The target was an HNH endonuclease from Caudoviricetes, possibly a single domain of the protein.

Target sequence: MQEEQWVEVEGYPNYAVSSYGRVMNVNTGEELSLRDNGRGYMRVALSNEGRVRDFYVQQLVAQAFFGAFDAGEQIEWVNGDRSNNQLENLRLKKRSRQMLYDEYGYVEDQSKVRGERVRIVETGQVFRTARDCARHINGNFSAIYKCLRGDRNYHRGYSFEYYKEEAEAA

Starting nanobody: EVQLVESGGGLVQPGGSLRLSCAASGFTFRYYYMSWVRQAPGKGLEWIGRISSRGRTKYNPSLQSLVTISRDNSKNTLYLQMNSLRAEDTATYYCARDVLFKRGYDYWGQGTTVTVSS

Predicted starting complex, target first:
Amino acid sequence: MQEEQWVEVEGYPNYAVSSYGRVMNVNTGEELSLRDNGRGYMRVALSNEGRVRDFYVQQLVAQAFFGAFDAGEQIEWVNGDRSNNQLENLRLKKRSRQMLYDEYGYVEDQSKVRGERVRIVETGQVFRTARDCARHINGNFSAIYKCLRGDRNYHRGYSFEYYKEEAEAA
Amino acid sequence: EVQLVESGGGLVQPGGSLRLSCAASGFTFRYYYMSWVRQAPGKGLEWIGRISSRGRTKYNPSLQSLVTISRDNSKNTLYLQMNSLRAEDTATYYCARDVLFKRGYDYWGQGTTVTVSS
């Protein structure tokens, strides 16, 4: 039997989310009712200082127990049941290598692939987007685009280039 | 194998201050609310306050001006700062893992004794 763990919801100090996917008002002891969005995704409304916002329960659980996760990660239900938001039924899934390759290497939108993949010249690191690159260096994605266009030489001490994946061995 | 070990108790004069520590092990400390509770000799348990997994505190209103609870999740340590101590604050002080609501506390420390006396 696994112990149920409770973590305060970030930005909503009157609420906690559990490792079993339950949400509770910590001042009243009331467990909140979860609502199906019509497609099996469970939602809950939380308030802070009179502001009410809806949250997906899987996001509350993942944020509480996995922490912040990368832009290329998404939440997956291990058994496929989207209403089962127990921590052990959730995992973070990186986009598949094949999916990224299809989006950036082939066919449908060649301008998207060419215009989005970015390499830091000095380190050799490659990012799916300028936004991911900016996040990595704590920089500004607009400044990276200016570098890529040639309007600017450096940003945060780095230079940047568009990256094309080689289709065959060098 | 959950362990909670309080320390920092002792003899202190009225008006003094004292900081208690609670070292936690055997569980993922940052995933739990924690509470401080005290018991004066011959008296029942008195809740002092609770701290959330993210550091938000709630206090017993009668003690709010005298105590501060904090935690350091990187060191698995819970703290209780007490100021302006009086003879009635003489008690054994316990840290407890808070499982919220009617479930109360599932693990307790052995306690540390604070004596406020001239």
């Amino acid at each position: 039997m696994q112990e149920e763990q409770w973590v305060e919801v970030e930005g909503y100090p009157n609420y906690a989310v559990s490792s079993y996917g339950r949400v509770m008002n910590v001042n009243t002891g009331e467990e909140l009712s979860l609502r199906d969005n019509g497609r099996g995704y469970m939602r809950v409304a939380l308030s802070n200082e009179g502001r009410v916002r809806d949250f997906y329960v899987q996001q509350l659980v993942a944020q509480a127990f996995f922490g912040a996760f990368d832009a290329g990660e998404q939440i997956e239900w291990v058994n496929g049941d989207r209403s089962n938001n127990q921590l052990e039924n959730l995992r973070l899934k990186k986009r598949s290598r094949q999916m990224l390759y299809d989006e950036y290497g082939y066919v449908e939108d060649q301008s998207k692939v060419r215009g989005e993949r970015v390499r830091i010249v000095e380190t050799g690191q490659v990012f799916r987007t300028a936004r991911d690159c900016a996040r990595h260096i704590n920089g500004n994605f607009s400044a990276i685009y200016k570098c890529l266009r040639g309007d600017r030489n450096y940003h945060r001490g780095y230079s940047f280039e568009y990256y094309k994946e080689e289709a065959e061995a060098a | 194998e959950v362990q909670l070990v309080e320390s920092g108790g002792g003899l202190v004069q009225p008006g003094g201050s004292l900081r208690l520590s609670c070292a936690a092990s055997g569980f993922t400390f940052r995933y739990y609310y924690m509470s401080w509770v005290r018991q004066a000799p011959g008296k029942g348990l008195e809740w002092i306050g609770r701290i959330s997994s993210r550091g938000r505190t709630k206090y017993n209103p009668s003690l709010q001006s005298l105590v501060t609870i904090s935690r350091d999740n990187s060191k698995n340590t819970l703290y209780l700062q007490m100021n302006s101590l009086r003879a009635e604050d003489t008690a054994t002080y316990y840290c407890a893992r808070d499982v919220l609501f009617k479930r109360g506390y599932d693990y307790w420390g052995q306690g540390t004794t604070v004596t406020v006396s001239s």

The site lay near the target's N terminus, mostly on strands and loops. It combined nonpolar residues (W6, V7, A16, M24, V26 and the helical F65) with acidic ones (E3, E8 and E10). In the starting nanobody, CDR1 lay along target Q5 to V7, CDR2 gathered around target E8, and CDR3 reached target E3, W6 and V26. Numbering is sequential along each chain and follows no antibody scheme.

Every structure and outcome here was computed, and none was measured.

## Step 1: R30L, Y31R and R97F

Adding R30L, Y31R and R97F to the starting design greatly reduced predicted binding. Binder Y31 had packed against target Q5, V7 and F65, and binder R97 had formed a salt bridge with target E3, whereas R30 had only grazed the target. The variant could not be placed reliably. Lost packing and lost charge pairing were both plausible causes.

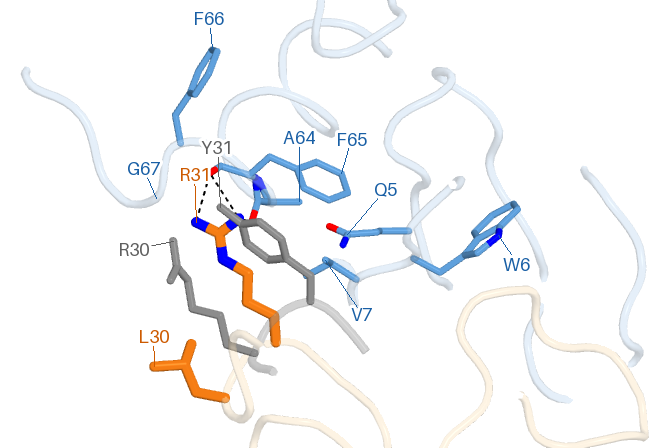
Y31R and R30L near target Q5, W6, V7 and F65, with old side chains gray, new ones orange and target residues blue. The close-ups each come from a single predicted structure, whose polar contacts are dashed; the text counts only contacts that most of the models share.

## Step 2: R50F

Predicted binding was reduced by R50F alone, so the starting design stayed. This CDR2 arginine had made only marginal contact with target V26, and the phenylalanine's placement was uncertain. The contacts did not explain the loss.

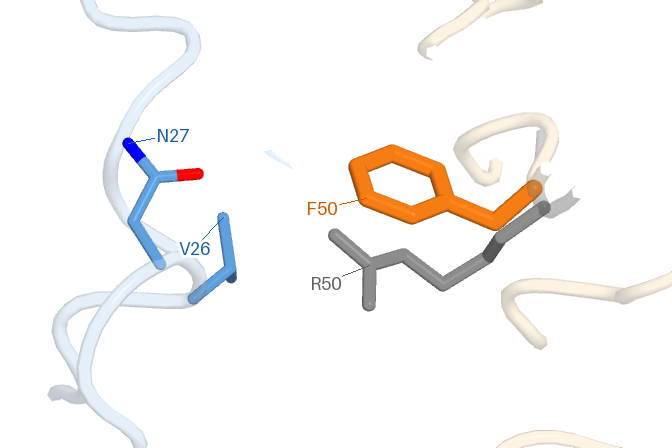
R50F beside target V26 and N27.

## Step 3: Y33W, R54Y and R56Y

Together, Y33W, R54Y and R56Y sharply reduced predicted binding. Binder Y33 had rested on target W6, A16 and V26. Both arginines had contacted target E8, R56 through a salt bridge. No dependable pose emerged, but crowding at position 33 or less positive charge beside an acidic patch could have contributed.

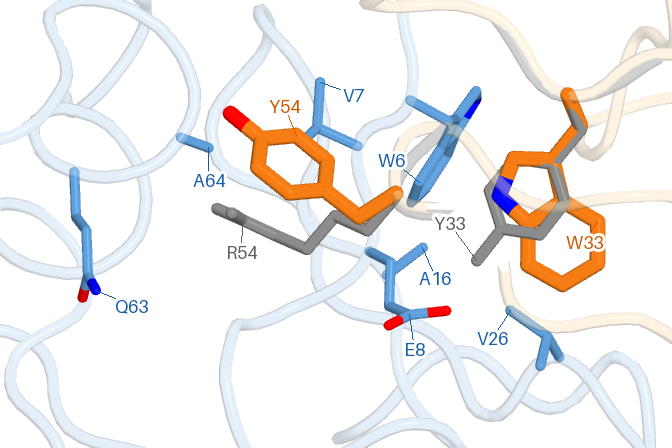
R54Y and Y33W, overlaid on the earlier design's pose, with target W6, E8, A16 and V26.

## Step 4: R50M and R56L

The CDR2 pair R50M and R56L left predicted binding greatly reduced. Leucine could not reproduce the salt bridge from binder R56 to target E8. However, position 50 changed too and the modelled complex was unreliable, so neither mutation could be singled out.

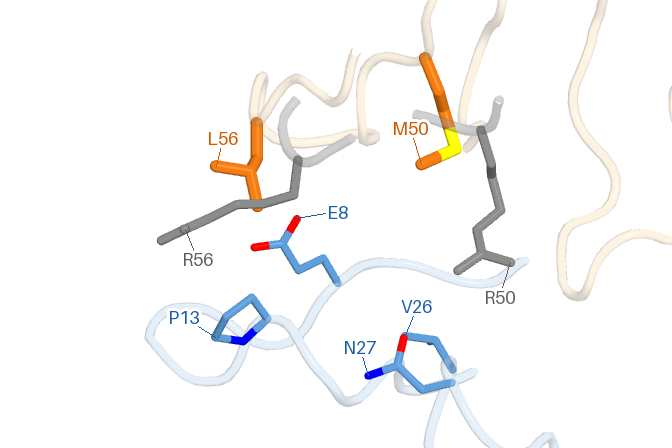
R56L and R50M with target E8, P13, V26 and N27.

## Step 5: R30F, K58Y and L100F

With R30F, K58Y and L100F, predicted binding was reduced. Binder K58 had hydrogen-bonded to target N27, and binder L100 had leaned on target W6. The aromatic replacements may have fitted poorly, though no trustworthy pose was available to show this. The starting nanobody remained the best design so far.

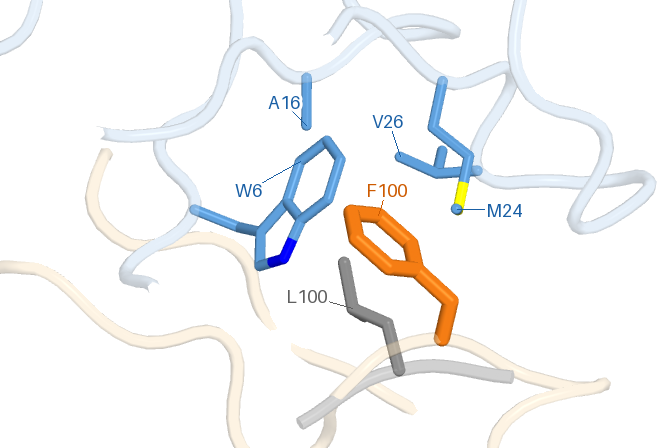
L100F near target W6, A16, M24 and V26.

## Step 6: Y31H

The CDR1 mutation Y31H greatly improved predicted binding and was carried forward. Histidine retained tyrosine's packing against target Q5, V7 and F65, and the backbone-to-backbone hydrogen bond with target W6. It exchanged a hydrogen bond to the target's F65 backbone for one to Q5. The smaller polar ring apparently suited this spot better.

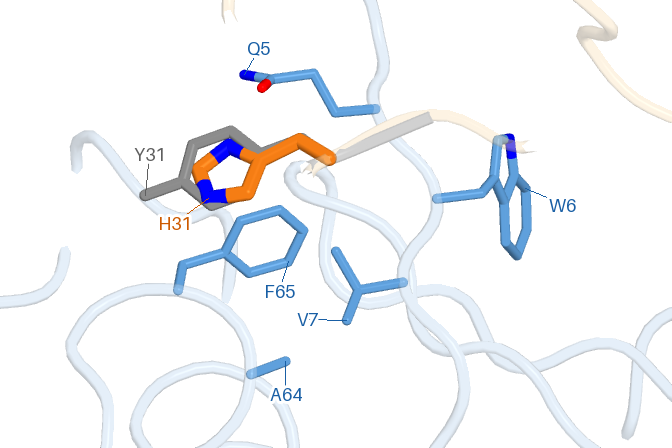
Y31H among target Q5, W6, V7 and F65.

## Step 7: R54T and R56K

On the H31 design, R54T and R56K strongly reduced predicted binding. Binder R54 had lain against target E8 and E10 and hydrogen-bonded to the E8 backbone, while binder R56 had contacted target E8 and P13. Threonine may have lacked the reach needed at 54, but the paired change and an uncertain pose left this open.

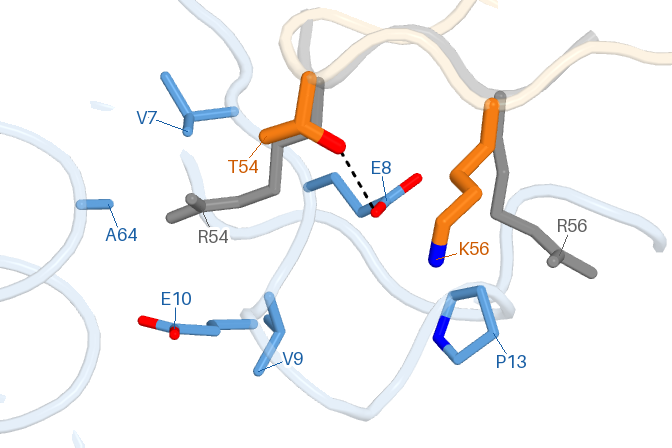
R54T and R56K beside target E8, E10 and P13.

## Step 8: R56Y

R56Y by itself reduced predicted binding and was dropped. Tyrosine kept the contact with target P13 but lost that with target E8, and a salt bridge between binder R103 and target E4 also disappeared. This suggested that position 56 benefited from engaging the glutamate.

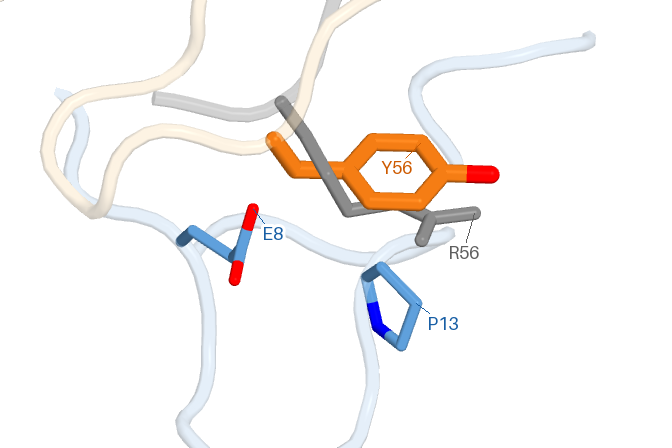
R56Y with target E8 and P13.

## Step 9: F101P

Predicted binding improved with F101P in CDR3, giving a new best design so far. Proline touched target V26, T28 and G29, just as phenylalanine had. Elsewhere, binder R56 regained its salt bridge with target E8, and binder L100 reached target V26. Because proline restricts the backbone, it may have favored a better-fitting loop shape.

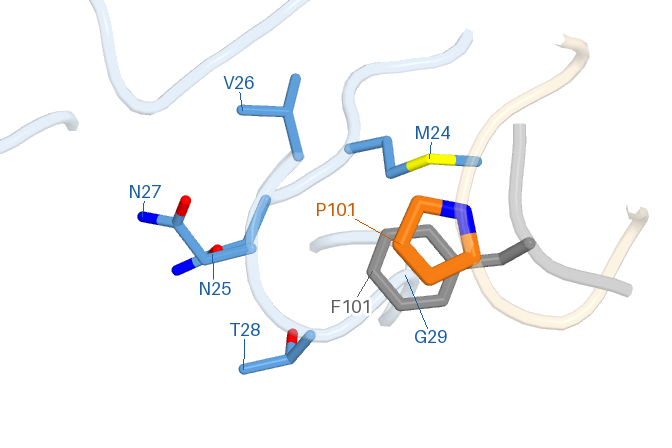
F101P alongside target V26, T28 and G29.

## Step 10: R50F, S53T and L100P

Combining R50F, S53T and L100P improved predicted binding, and all three were kept. Binder F50 made no persistent contact. T53, like serine, packed against target V7 and hydrogen-bonded to the target's E8 backbone. P100 retained leucine's contacts with target W6 and M24, but not V26.

Nearby, binder R54 traded its hydrogen bond to the target's E8 backbone for a salt bridge with E10. Binder K102 and R103 gained contacts with target N27 and G29, respectively, while binder P101 lost its contact with G29. Since R50F alone had been unfavorable earlier, the other mutations were likelier sources of the gain, though neither was isolated.

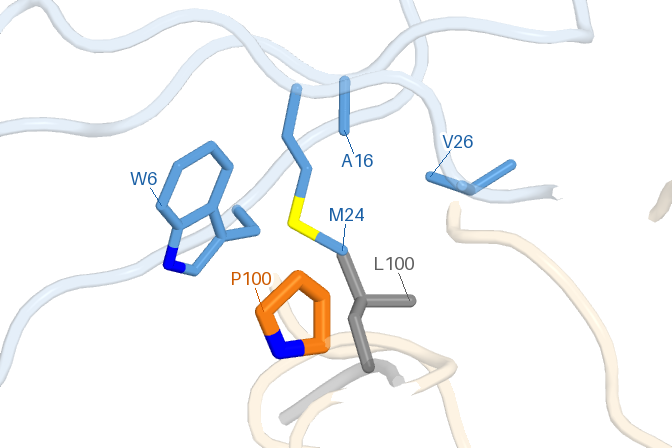
L100P facing target W6, A16, M24 and V26.

## Step 11: P100L and R103F

Pairing P100L with R103F reduced predicted binding. Leucine recovered contact with target V26. Phenylalanine packed against target W6 and M24 but lacked arginine's hydrogen bond to the target's G29 backbone. Meanwhile, binder H31 lost its backbone hydrogen bond to target W6, and binder Y33 lost its packing there. Extra nonpolar contact in CDR3 seemed to come at CDR1's expense.

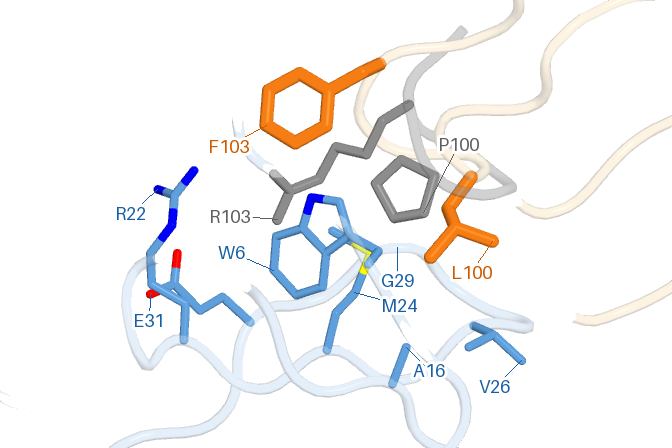
R103F and P100L near target W6, M24, V26 and G29.

## Step 12: P100Q

P100Q brought a large reduction in predicted binding. Proline had sat against target W6 and M24, and the glutamine variant had no reliable placement. A flexible polar residue probably suited neither that nonpolar surface nor the loop's shape.

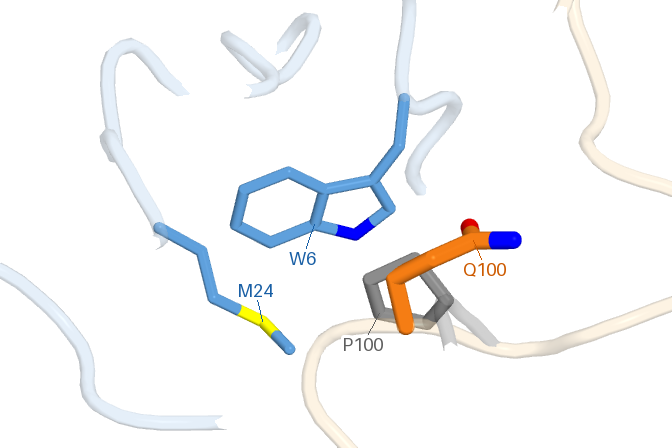
P100Q, overlaid on the earlier design's pose, with target W6 and M24.

## Step 13: S52M

Predicted binding was greatly reduced by S52M. The CDR2 serine had packed against target E8 and hydrogen-bonded to it. Methionine is larger and lacks a hydroxyl, so crowding and a lost bond were reasonable explanations, although the pose was too uncertain to confirm either.

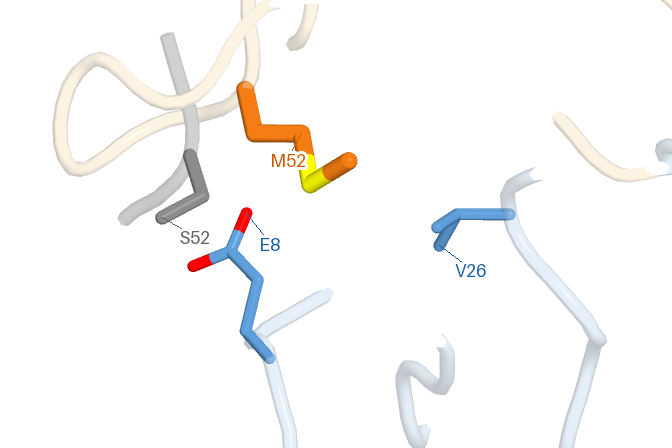
S52M near target E8 and V26.

## Step 14: Y33A and P100F

Y33A with P100F steeply reduced predicted binding, leaving step 10's variant as the best design so far. Binder Y33 had spanned target W6, E8, A16 and V26, a surface alanine could hardly cover. Phenylalanine replaced the compact proline beside target W6 and M24. Either change could have mattered, and the complex was not confidently modelled.

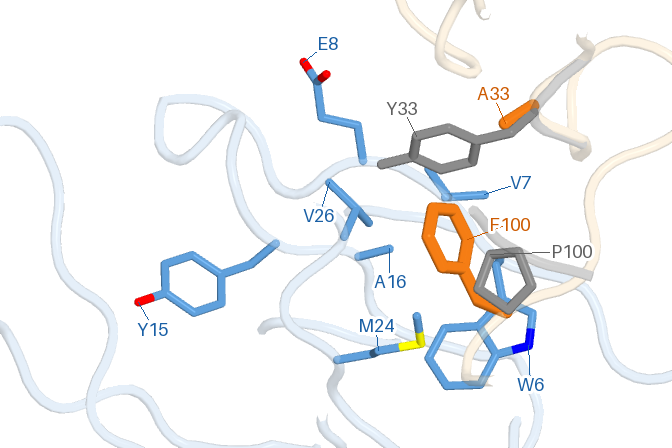
P100F and Y33A, overlaid on the earlier design's pose, with target W6, A16, M24 and V26.

## Step 15: F50R and R56T

F50R and R56T together improved predicted binding and were retained. Where phenylalanine had lacked a stable contact, binder R50 now hydrogen-bonded to target N27 and the V26 backbone. Binder T56 replaced arginine's salt bridge to target E8 with a hydrogen bond and still touched target P13. These polar contacts plausibly helped, but each mutation's share was unknown. Binder Y32 also regained a hydrogen bond to target E3.

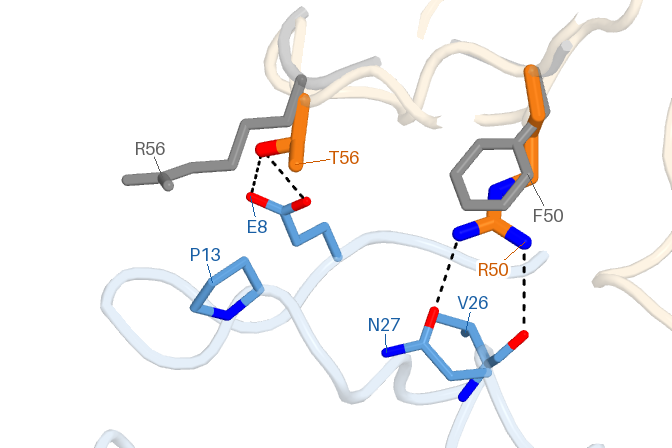
R56T and F50R with target E8, P13, V26 and N27.

## The resulting design

Step 15 gave the best design overall, with greatly improved predicted binding relative to the start. It carried Y31H, S53T, R56T, L100P and F101P, with position 50 back at arginine.

Final sequence: EVQLVESGGGLVQPGGSLRLSCAASGFTFRHYYMSWVRQAPGKGLEWIGRISTRGTTKYNPSLQSLVTISRDNSKNTLYLQMNSLRAEDTATYYCARDVPPKRGYDYWGQGTTVTVSS

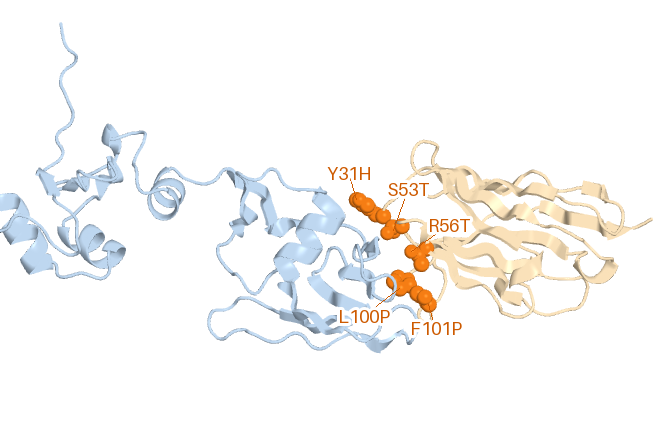
The whole final complex, with the target pale blue, the binder pale orange and side chains that differ from the start as orange spheres.

## What this target wants from a binder

In CDR1, the predictions favored histidine at binder position 31, against target Q5, V7 and F65. They also supported keeping Y33 over the target's W6, A16 and V26, although it was replaced only alongside other mutations.

In CDR2, they favored hydrogen-bond donors around target E8: a small serine at 52, with threonines at 53 and 56 as parts of combined changes. Positive charge at 56 was dispensable. Binder arginines at 50 and 54 engaged target N27 and E10, respectively.

In CDR3, they favored compact prolines at 100 and 101 against target W6, M24 and V26, with binder R97 still paired to target E3.

The predictions argued against methionine at 52, tyrosine at 56 and glutamine at 100, and against combinations that removed Y33 or R54. Larger aromatic side chains generally fared worse than compact residues that preserved packing and hydrogen bonds.